Biochemist: The target is a DUF222 domain-containing protein from Cellulomonas.

Target sequence: MAASVPVGTPDLRLVRTYLSDHLMGATGVISRVEWMTERYAGTSAAPVLERLRDELHQERRVLRGLAEHLDITLSPWKPTAAAVAERVGRLKPNGRAVSRSPLSLHLELEAIRSGVAGKRSLWATLEVWSGPLGLDAGRFVALRRQADAQVASVDALAERVRTVAFAPDEVVPDVTEDPSPV

Starting binder: SDEDELRAYGRKLLENPEAFYGPYVSDEVREALLDAFRIAATGNQKKFMAAGKRAVEAIERFQAELDQ

Modelled complex:
């Protein structure tokens, strides 16, 4: 089991840029999941969205704490840019941003999945560089595995939505174990 | 630097701002976004963050109108 070996001493300027870019992405994903949690409250999607919201918030706190531990000042403007971009994204492309449609949920899940997969790469990269950065690799192994679980949860929900993505009715796929099938 | 990155970000968005926000935003939202992009192009982070908040607020007002 040969671990990936980082080359040389880490350039903290590059680490700062990398962490700041991911913080911007995390802010955008969090904003979208927050909005979706409100919009899909009481639906079969709600448990997945609520757990993801809570975990992403915790992970953003970890990321900020990491920057603080490394005495790195993160780019303060990038979270704002991400929030603006996320709000604009709610206004298109189907003109149904204010309604719950299967297509809207499907597209939103695709966007979240992409964001979580990118976050997995963040943890994997920090895992590789944990030694030179003076960080605990086990922390990032756990976070990488949490990202894998998050992707799996989003994929499972997306699979249920996929079969109704173009249906005319507002539908959210039910979870297994419906107590009263009709 | 942060200023240089922000300046580059603003300049890039000003090249084709409609690609960012599309055709279906109100005049208020469009003006708020363009204001934020112009400020980004100056590299002034504090002013950009304030302009970004104003843009978010404009978008939320516009969204609230659509919900009616």
């Amino acid at each position: 089991m040969a671990a990936s070996v980082p080359v040389g001493t880490p350039d903290l300027r590059l680490v700062r840029t990398y962490l700041s870019d991911h913080l911007m992405g995390a802010t955008g994903v969090i904003s979208r999941v927050e909005w979706m949690t409100e919009r899909y409250a009481g639906t079969s999607a709600a448990p997945v969205l609520e757990r993801l919201r809570d975990e992403l918030h915790q992970e953003r706190r970890v990321l900020r704490g990491l920057a603080e531990h490394l005495d790195i000042t993160l780019s303060p403007w990038k979270p704002t840019a991400a929030a603006v971009a996320e709000r604009v994204g709610r206004l298109k492309p189907n003109g149904r941003a204010v309604s719950r449609s299967p297509l809207s949920l499907h597209l939103e899940l695709e966007a979240i999945r992409s964001g979580v997969a990118g976050k997995r790469s963040l943890w994997a990269t920090l895992e590789v560089w944990s030694g030179p950065l003076g960080l605990d690799a086990g922390r990032f192994v756990a976070l990488r595995r949490q990202a894998d679980a998050q992707v799996a949860s989003v994929d499972a929900l997306a699979e249920r939505v996929r079969t109704v993505a173009f249906a005319p009715d507002e539908v959210v796929p039910d979870v297994t174990e419906d107590p009263s099938p009709v | 630097s942060d200023e240089d990155e922000l300046r580059a970000y603003g300049r890039k968005l000003l090249e084709n701002p409609e690609a960012f926000y599309g055709p279906y935003v109100s005049d208020e939202v469009r003006e708020a976004l363009l204001d934020a992009f112009r400020i980004a192009a100056t590299g002034n982070q504090k002013k950009f963050m304030a302009a970004g908040k104003r843009a978010v607020e404009a978008i939320e007002r516009f969204q609230a109108e659509l919900d009616q």

Structural biologist: All structures and binding effects here are computed, not measured.

Biochemist: With Tyr9 to Trp and Pro23 to Asn, is the binder predicted to attach better?

Structural biologist: No, about as before, so the start remains the baseline. In the binder's first helix, Trp9 lies against the target's Trp77 and Ala81 just as tyrosine does, so the larger ring finds no new partner. Loop position 23 makes no lasting contact either way.

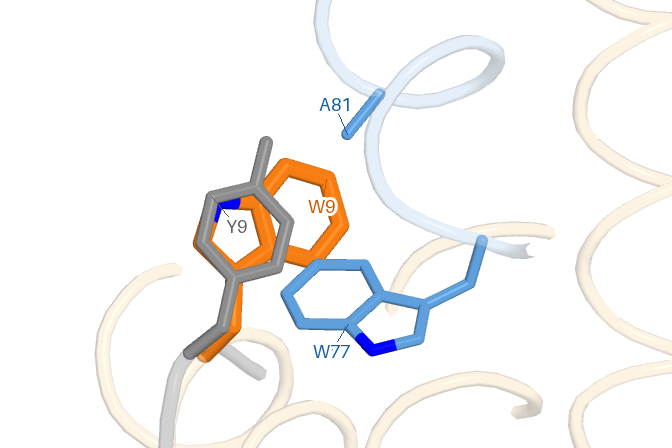
Tyr9 to Trp beside Trp77 and Ala81, with the old side chain gray, the new one orange and target residues blue. Throughout, dashed lines are the polar contacts of just the one model drawn; the description keeps to bonds found in a majority of the models.

Biochemist: True or false: Met49 to Leu with Glu60 to Asp would cost some binding.

Structural biologist: False; predicted binding is retained, and the baseline stands. Both sit in the binder's fourth helix. Leu49 keeps the target's Pro76 and trades Trp77 for Thr80. Asp60, though shorter, still forms the salt bridge to the target's Arg87.

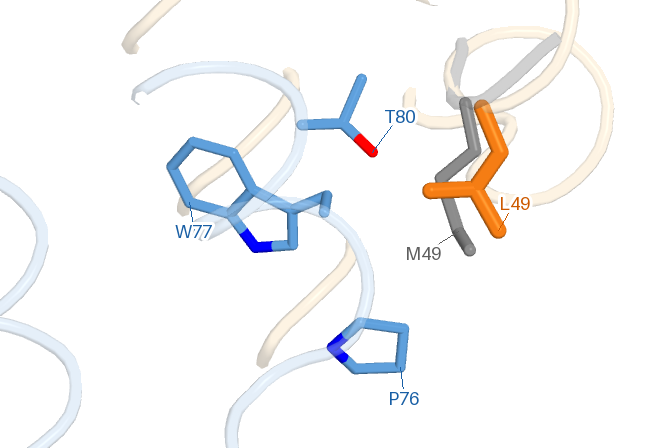
Met49 to Leu near the target's Pro76, Trp77 and Thr80, with the old binder laid onto the new pose.

Biochemist: Do Tyr9 to Phe and Asp67 to Glu reduce the predicted affinity?

Structural biologist: No, they leave it about level, and neither is adopted. Phe9 still covers the target's Trp77 and Ala81, suggesting the hydroxyl is dispensable. Near the binder's end, Glu67 only grazes the target's Ala97 and Val98, whereas aspartate rests on Val98.

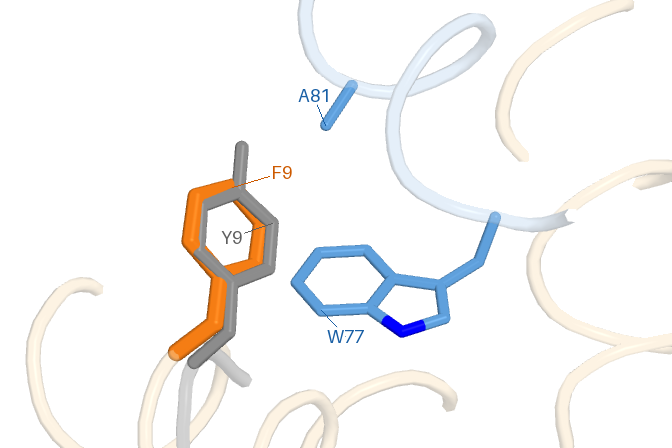
Tyr9 to Phe beside the target's Trp77 and Ala81.

Biochemist: Do Leu33 to Glu and Leu66 to Tyr improve binding?

Structural biologist: No, predicted binding is far worse, with no reliable placement of the binder. In the baseline, third-helix Leu33 meets the target's Val88, while Leu66 just brushes Val98. A charge against valine could be costly, but so could the bulkier ring.

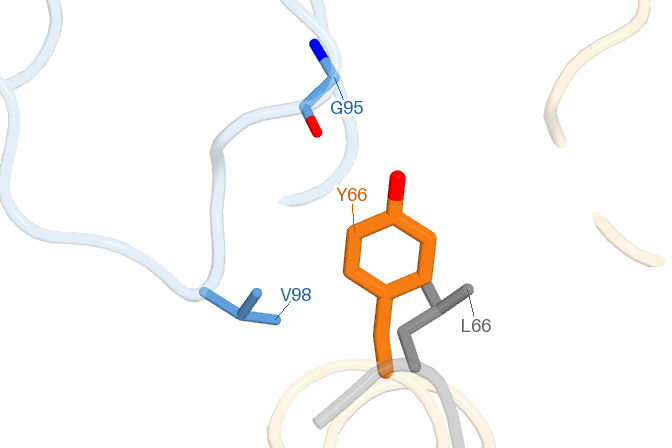
Leu66 to Tyr near the target's Gly95 and Val98, overlaid on the earlier pose.

Biochemist: Would you keep or drop Val56 to Ala with Gln63 to Met?

Structural biologist: Keep it; predicted binding improves greatly, making this the baseline. Both are fourth-helix edits. Gln63 hardly reaches the target, whereas Met63 nestles against its Trp35, Arg90 and Leu91, plausibly because a flexible, nonpolar chain suits that patch. Ala56 gives up valine's packing on the target's Ala83, Val84 and Arg87, only skimming the last. Methionine is the tempting explanation, but neither edit appears alone.

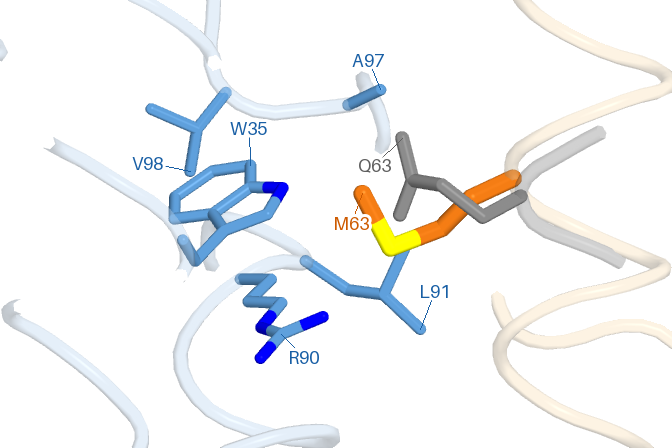
Gln63 to Met among the target's Trp35, Arg90 and Leu91.

Biochemist: If we swap in Pro23 to Asn and Tyr24 to Leu, does the binder hold on any differently?

Structural biologist: Yes, it is predicted to lose much of its hold, and no dependable pose emerges. The baseline's loop residue Tyr24 leans on the target's Asn94. Since Asn23 is tolerated in the first design, losing that ring is the likelier cause.

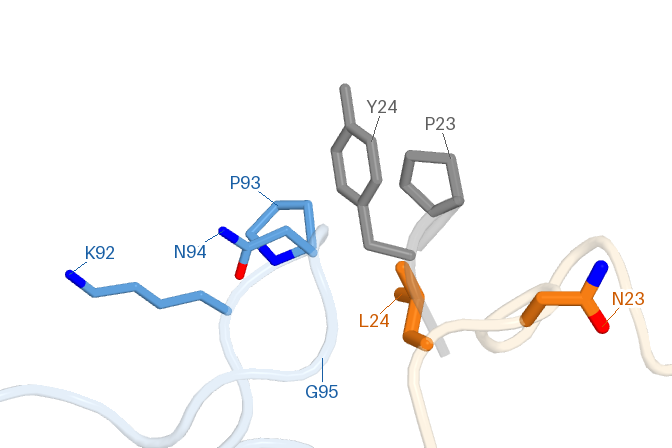
Tyr24 to Leu and Pro23 to Asn near the target's Pro93 and Asn94.

Biochemist: After Tyr21 to Trp and Phe48 to Tyr, is attachment expected to be better?

Structural biologist: No, far poorer, and the pose is uncertain. The baseline's fourth-helix Phe48 fits against the target's Trp77, Thr80 and Ala81, where an added hydroxyl might lack room or a partner. Second-helix Tyr21 only grazes the target's Val88, though tryptophan could disturb the binder's own packing.

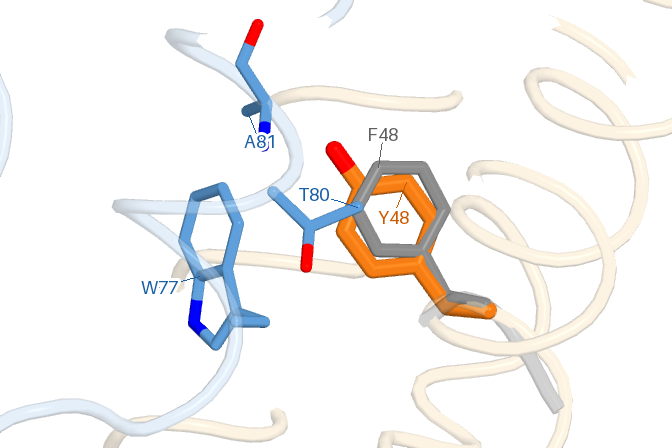
Phe48 to Tyr by the target's Trp77, Thr80 and Ala81, overlaid on the earlier pose.

Biochemist: True or false: Phe20 to Pro with Glu60 to Arg would cost binding.

Structural biologist: True; the predicted loss is large, leaving no trustworthy pose. Proline removes the ring covering the target's Val84, Ala85 and Val88 and may distort the binder's second helix. Arg60 puts a positive charge where glutamate pairs with the target's Arg87. Either could be enough.

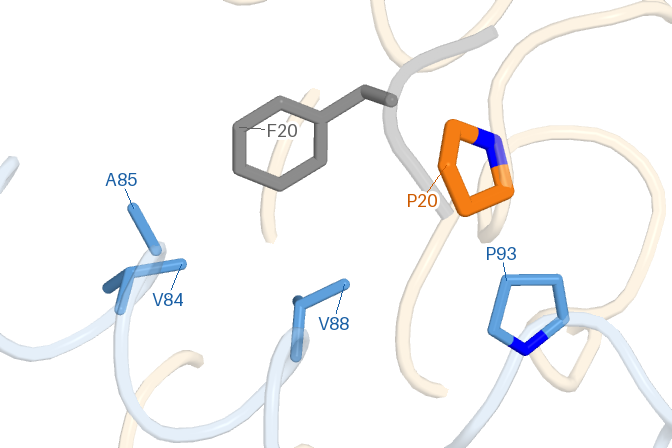
Phe20 to Pro near the target's Val84, Ala85 and Val88, overlaid on the earlier pose.

Biochemist: Do Tyr21 to Phe and Gln45 to Ile lower the computed affinity?

Structural biologist: No, it stays about the same, so the baseline is unchanged. Phe21 brushes the target's Val88 as tyrosine does. In the fourth helix, Ile45 takes over glutamine's contacts with the target's Pro76 and Trp77, so a polar group seems unnecessary there.

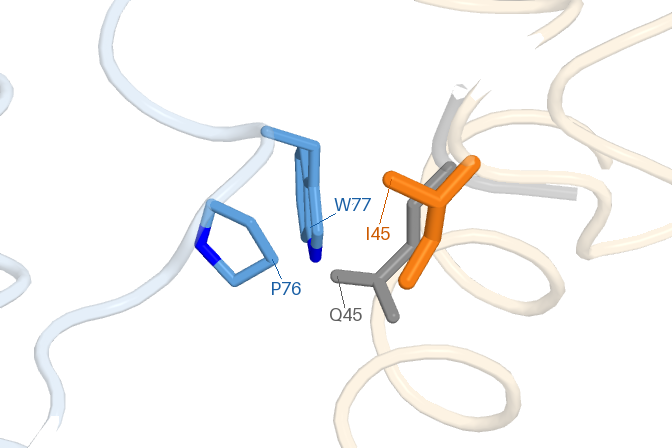
Gln45 to Ile beside the target's Pro76 and Trp77.

Biochemist: Do Tyr21 to Lys and Phe48 to Ser improve binding?

Structural biologist: No, they make predicted binding much worse, without a convincing pose. Serine is probably too small and polar to replace the ring against the target's Trp77, Thr80 and Ala81. However, both designs that alter the binder's Phe48 also alter Tyr21, so the blame cannot be separated.

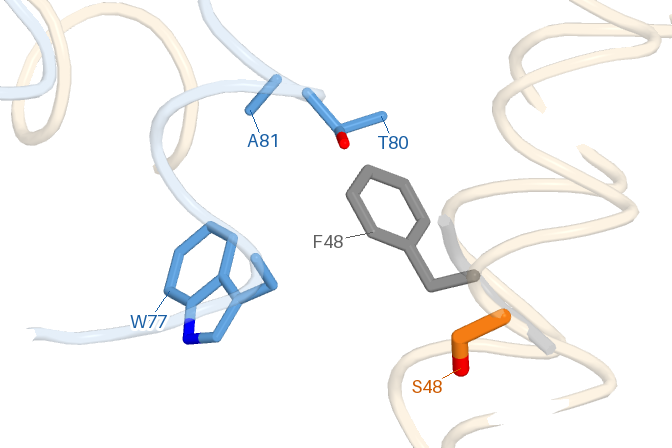
Phe48 to Ser by the target's Trp77, Thr80 and Ala81, overlaid on the earlier pose.

Biochemist: Keep or drop Glu5 to Arg with Phe20 to Tyr?

Structural biologist: Drop it; predicted binding suffers badly, and the binder's placement is unclear. Arg5, in the first helix, reverses a charge that pairs with the target's Lys78. Tyr20 brings a hydroxyl toward the target's nonpolar Val84, Ala85 and Val88. Both are plausible mismatches.

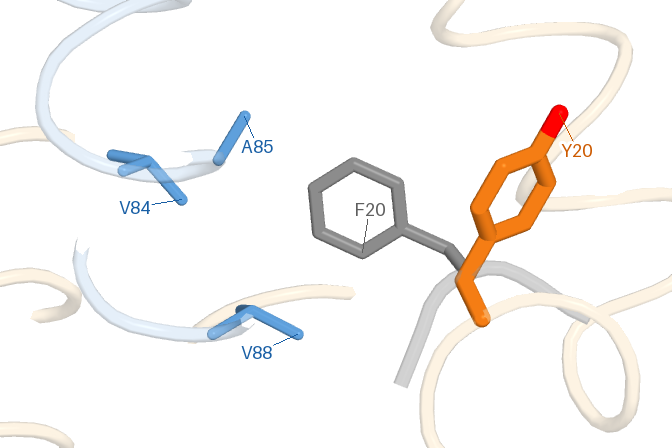
Phe20 to Tyr near the target's Val84, Ala85 and Val88, overlaid on the earlier pose.

Biochemist: With Ala56 to Glu and Ile59 to Tyr swapped in, does the hold change?

Structural biologist: Yes, the modelled hold weakens, despite new contacts. Glu56 gains packing on the target's Val84 and Arg87 and a salt bridge to the latter. Tyr59, also in the fourth helix, keeps isoleucine's Arg87 contact, hydrogen bonds to that residue's backbone and reaches Leu91. But the binder's Met63 loses the target's Trp35 and Arg90, so the added bulk may displace something more valuable.

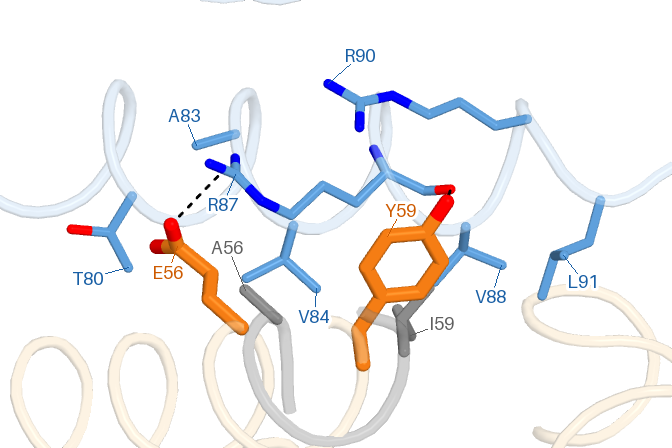
Ile59 to Tyr and Ala56 to Glu around the target's Val84, Arg87 and Leu91.

Biochemist: Does the binder attach better after Lys53 to Leu and Glu60 to Ala?

Structural biologist: No, it is predicted to attach less well. Neither new fourth-helix residue keeps a steady contact. Lys53 only skims the target's Thr80, so Glu60's lost salt bridge to Arg87 is the likelier cost. That fits aspartate being tolerated there and the arginine design faring poorly.

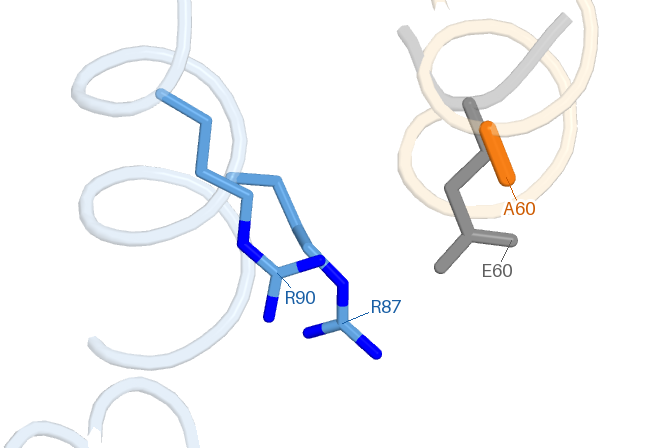
Glu60 to Ala near the target's Arg87 and Arg90.

Biochemist: True or false: Tyr9 to His with Leu66 to Trp would cost binding.

Structural biologist: True; much is lost in the prediction, including a reliable pose. Histidine is more polar than the rings tolerated against the target's Trp77 and Ala81. Tryptophan may crowd the target's loop, where the baseline's Leu66 rests on Ala97. The two effects cannot be untangled.

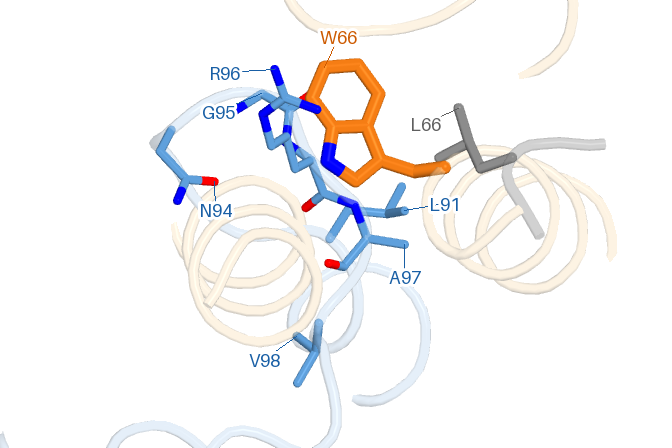
Leu66 to Trp by the target's Arg96, Ala97 and Val98, overlaid on the earlier pose.

Biochemist: Do Tyr21 to Met and Ile59 to Asp reduce the expected affinity?

Structural biologist: Yes, they reduce it. Met21 still grazes the target's Val88, and Asp59 adds salt bridges to its Arg87 and Lys92. Yet the binder's Glu60 loses its own bridge to Arg87, and Phe20 comes off the target's Val84 and Val88. The new charge pairs apparently fail to make up for that.

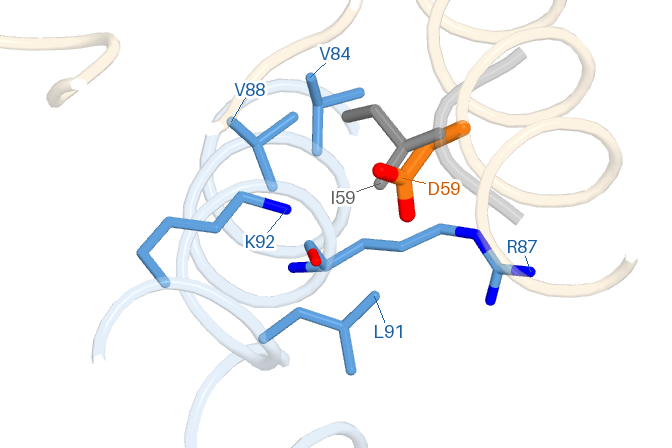
Ile59 to Asp near the target's Arg87 and Lys92.

Biochemist: Do Asp2 to Leu and Leu66 to Met improve binding?

Structural biologist: No, predicted binding is worse. At the start of the first helix, Leu2 keeps the backbone hydrogen bond to the target's Trp77 and touches Ser75, but forfeits aspartate's salt bridge to Arg16, which the binder's Glu5 picks up. Met66 leaves the target's Ala97 and scarcely reaches Arg96. Either edit could be responsible.

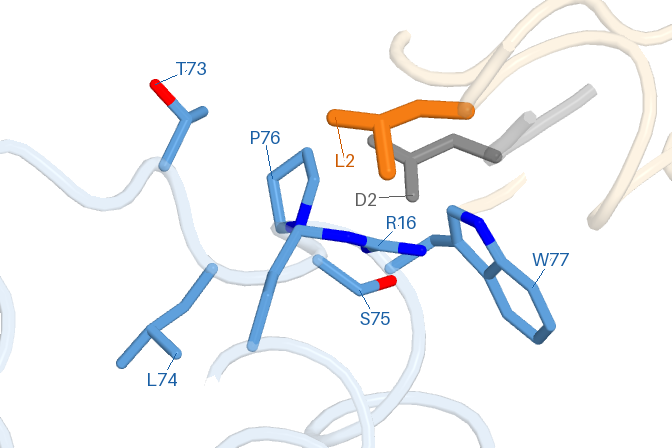
Asp2 to Leu near the target's Arg16, Ser75 and Trp77.

Biochemist: Would you keep or drop Asp2 to Tyr with Gln45 to Tyr?

Structural biologist: Keep it; predicted binding improves, and it becomes the baseline. Tyr2 also forfeits the salt bridge, but spreads across the target's Arg16, Thr73, Leu74, Ser75 and Pro76. It hydrogen bonds to the backbone of Thr73 and Ser75 and retains the bond to Trp77. Tyr45 meets the target's Pro76 and Trp77, as glutamine does. The binder's Glu5 trades its Lys78 bridge for packing on Trp77, while Leu33 loses the target's Val88 and Met49 loses Trp77. Tyr2's reach may explain the gain, though it is never tried alone.

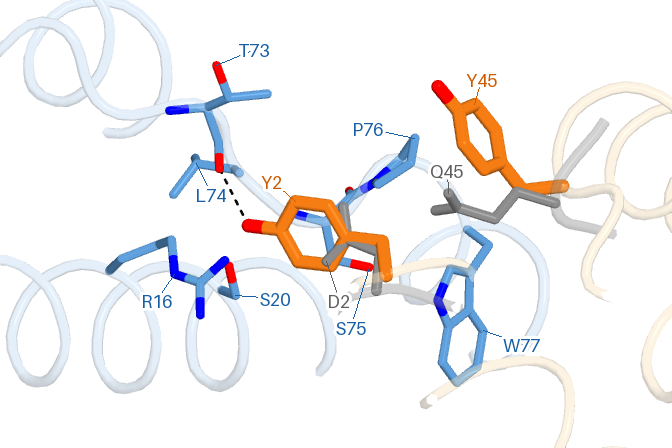
Asp2 to Tyr and Gln45 to Tyr along the target's Arg16 and Thr73 through Trp77.

Biochemist: Which design is best overall?

Structural biologist: That last one, carrying Asp2 to Tyr, Gln45 to Tyr, Val56 to Ala and Gln63 to Met. It is predicted to bind far better than the start, with a confidently modelled interface.

Final binder: SYEDELRAYGRKLLENPEAFYGPYVSDEVREALLDAFRIAATGNYKKFMAAGKRAAEAIERFMAELDQ

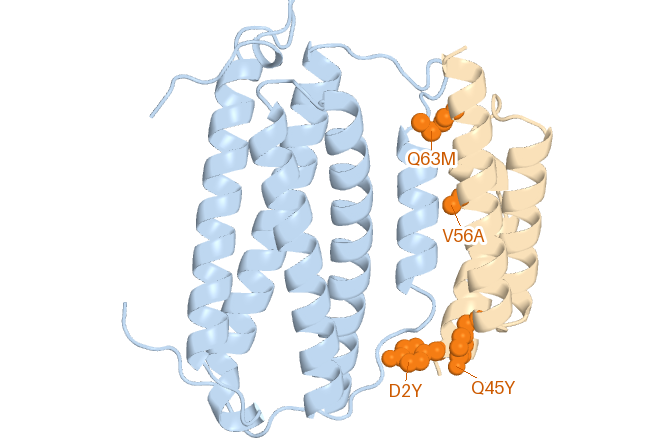
The whole final complex, target pale blue and binder pale orange, with side chains that differ from the start as orange spheres.

Biochemist: What does this target want from a binder?

Structural biologist: The predictions favor nonpolar cover along the target's Pro76 to Leu91 stretch. The binder supplies Leu6, Phe48 and an aromatic at 9 around the target's Trp77, and Phe20 over Val84, Ala85 and Val88. Binder positions 45 and 49, beside Pro76, accept some variety.

At one end, they favor the binder's Tyr2, offering both a ring and hydrogen bonds to the target's loop. At the other, they favor Met63 against the target's Trp35, Arg90 and Leu91, paired with a small Ala56 and supported by Tyr24, Ile59, Phe62 and Leu66. Binder position 60 should stay acidic, facing the target's Arg87.

Since edits come in pairs, the warnings are tentative: avoid replacing the binder's Phe20, Tyr24 or Phe48, putting large rings at 66, or placing positive charge at 5 or 60. Extra salt bridges from 56 or 59 bring no predicted gain when existing packing is lost.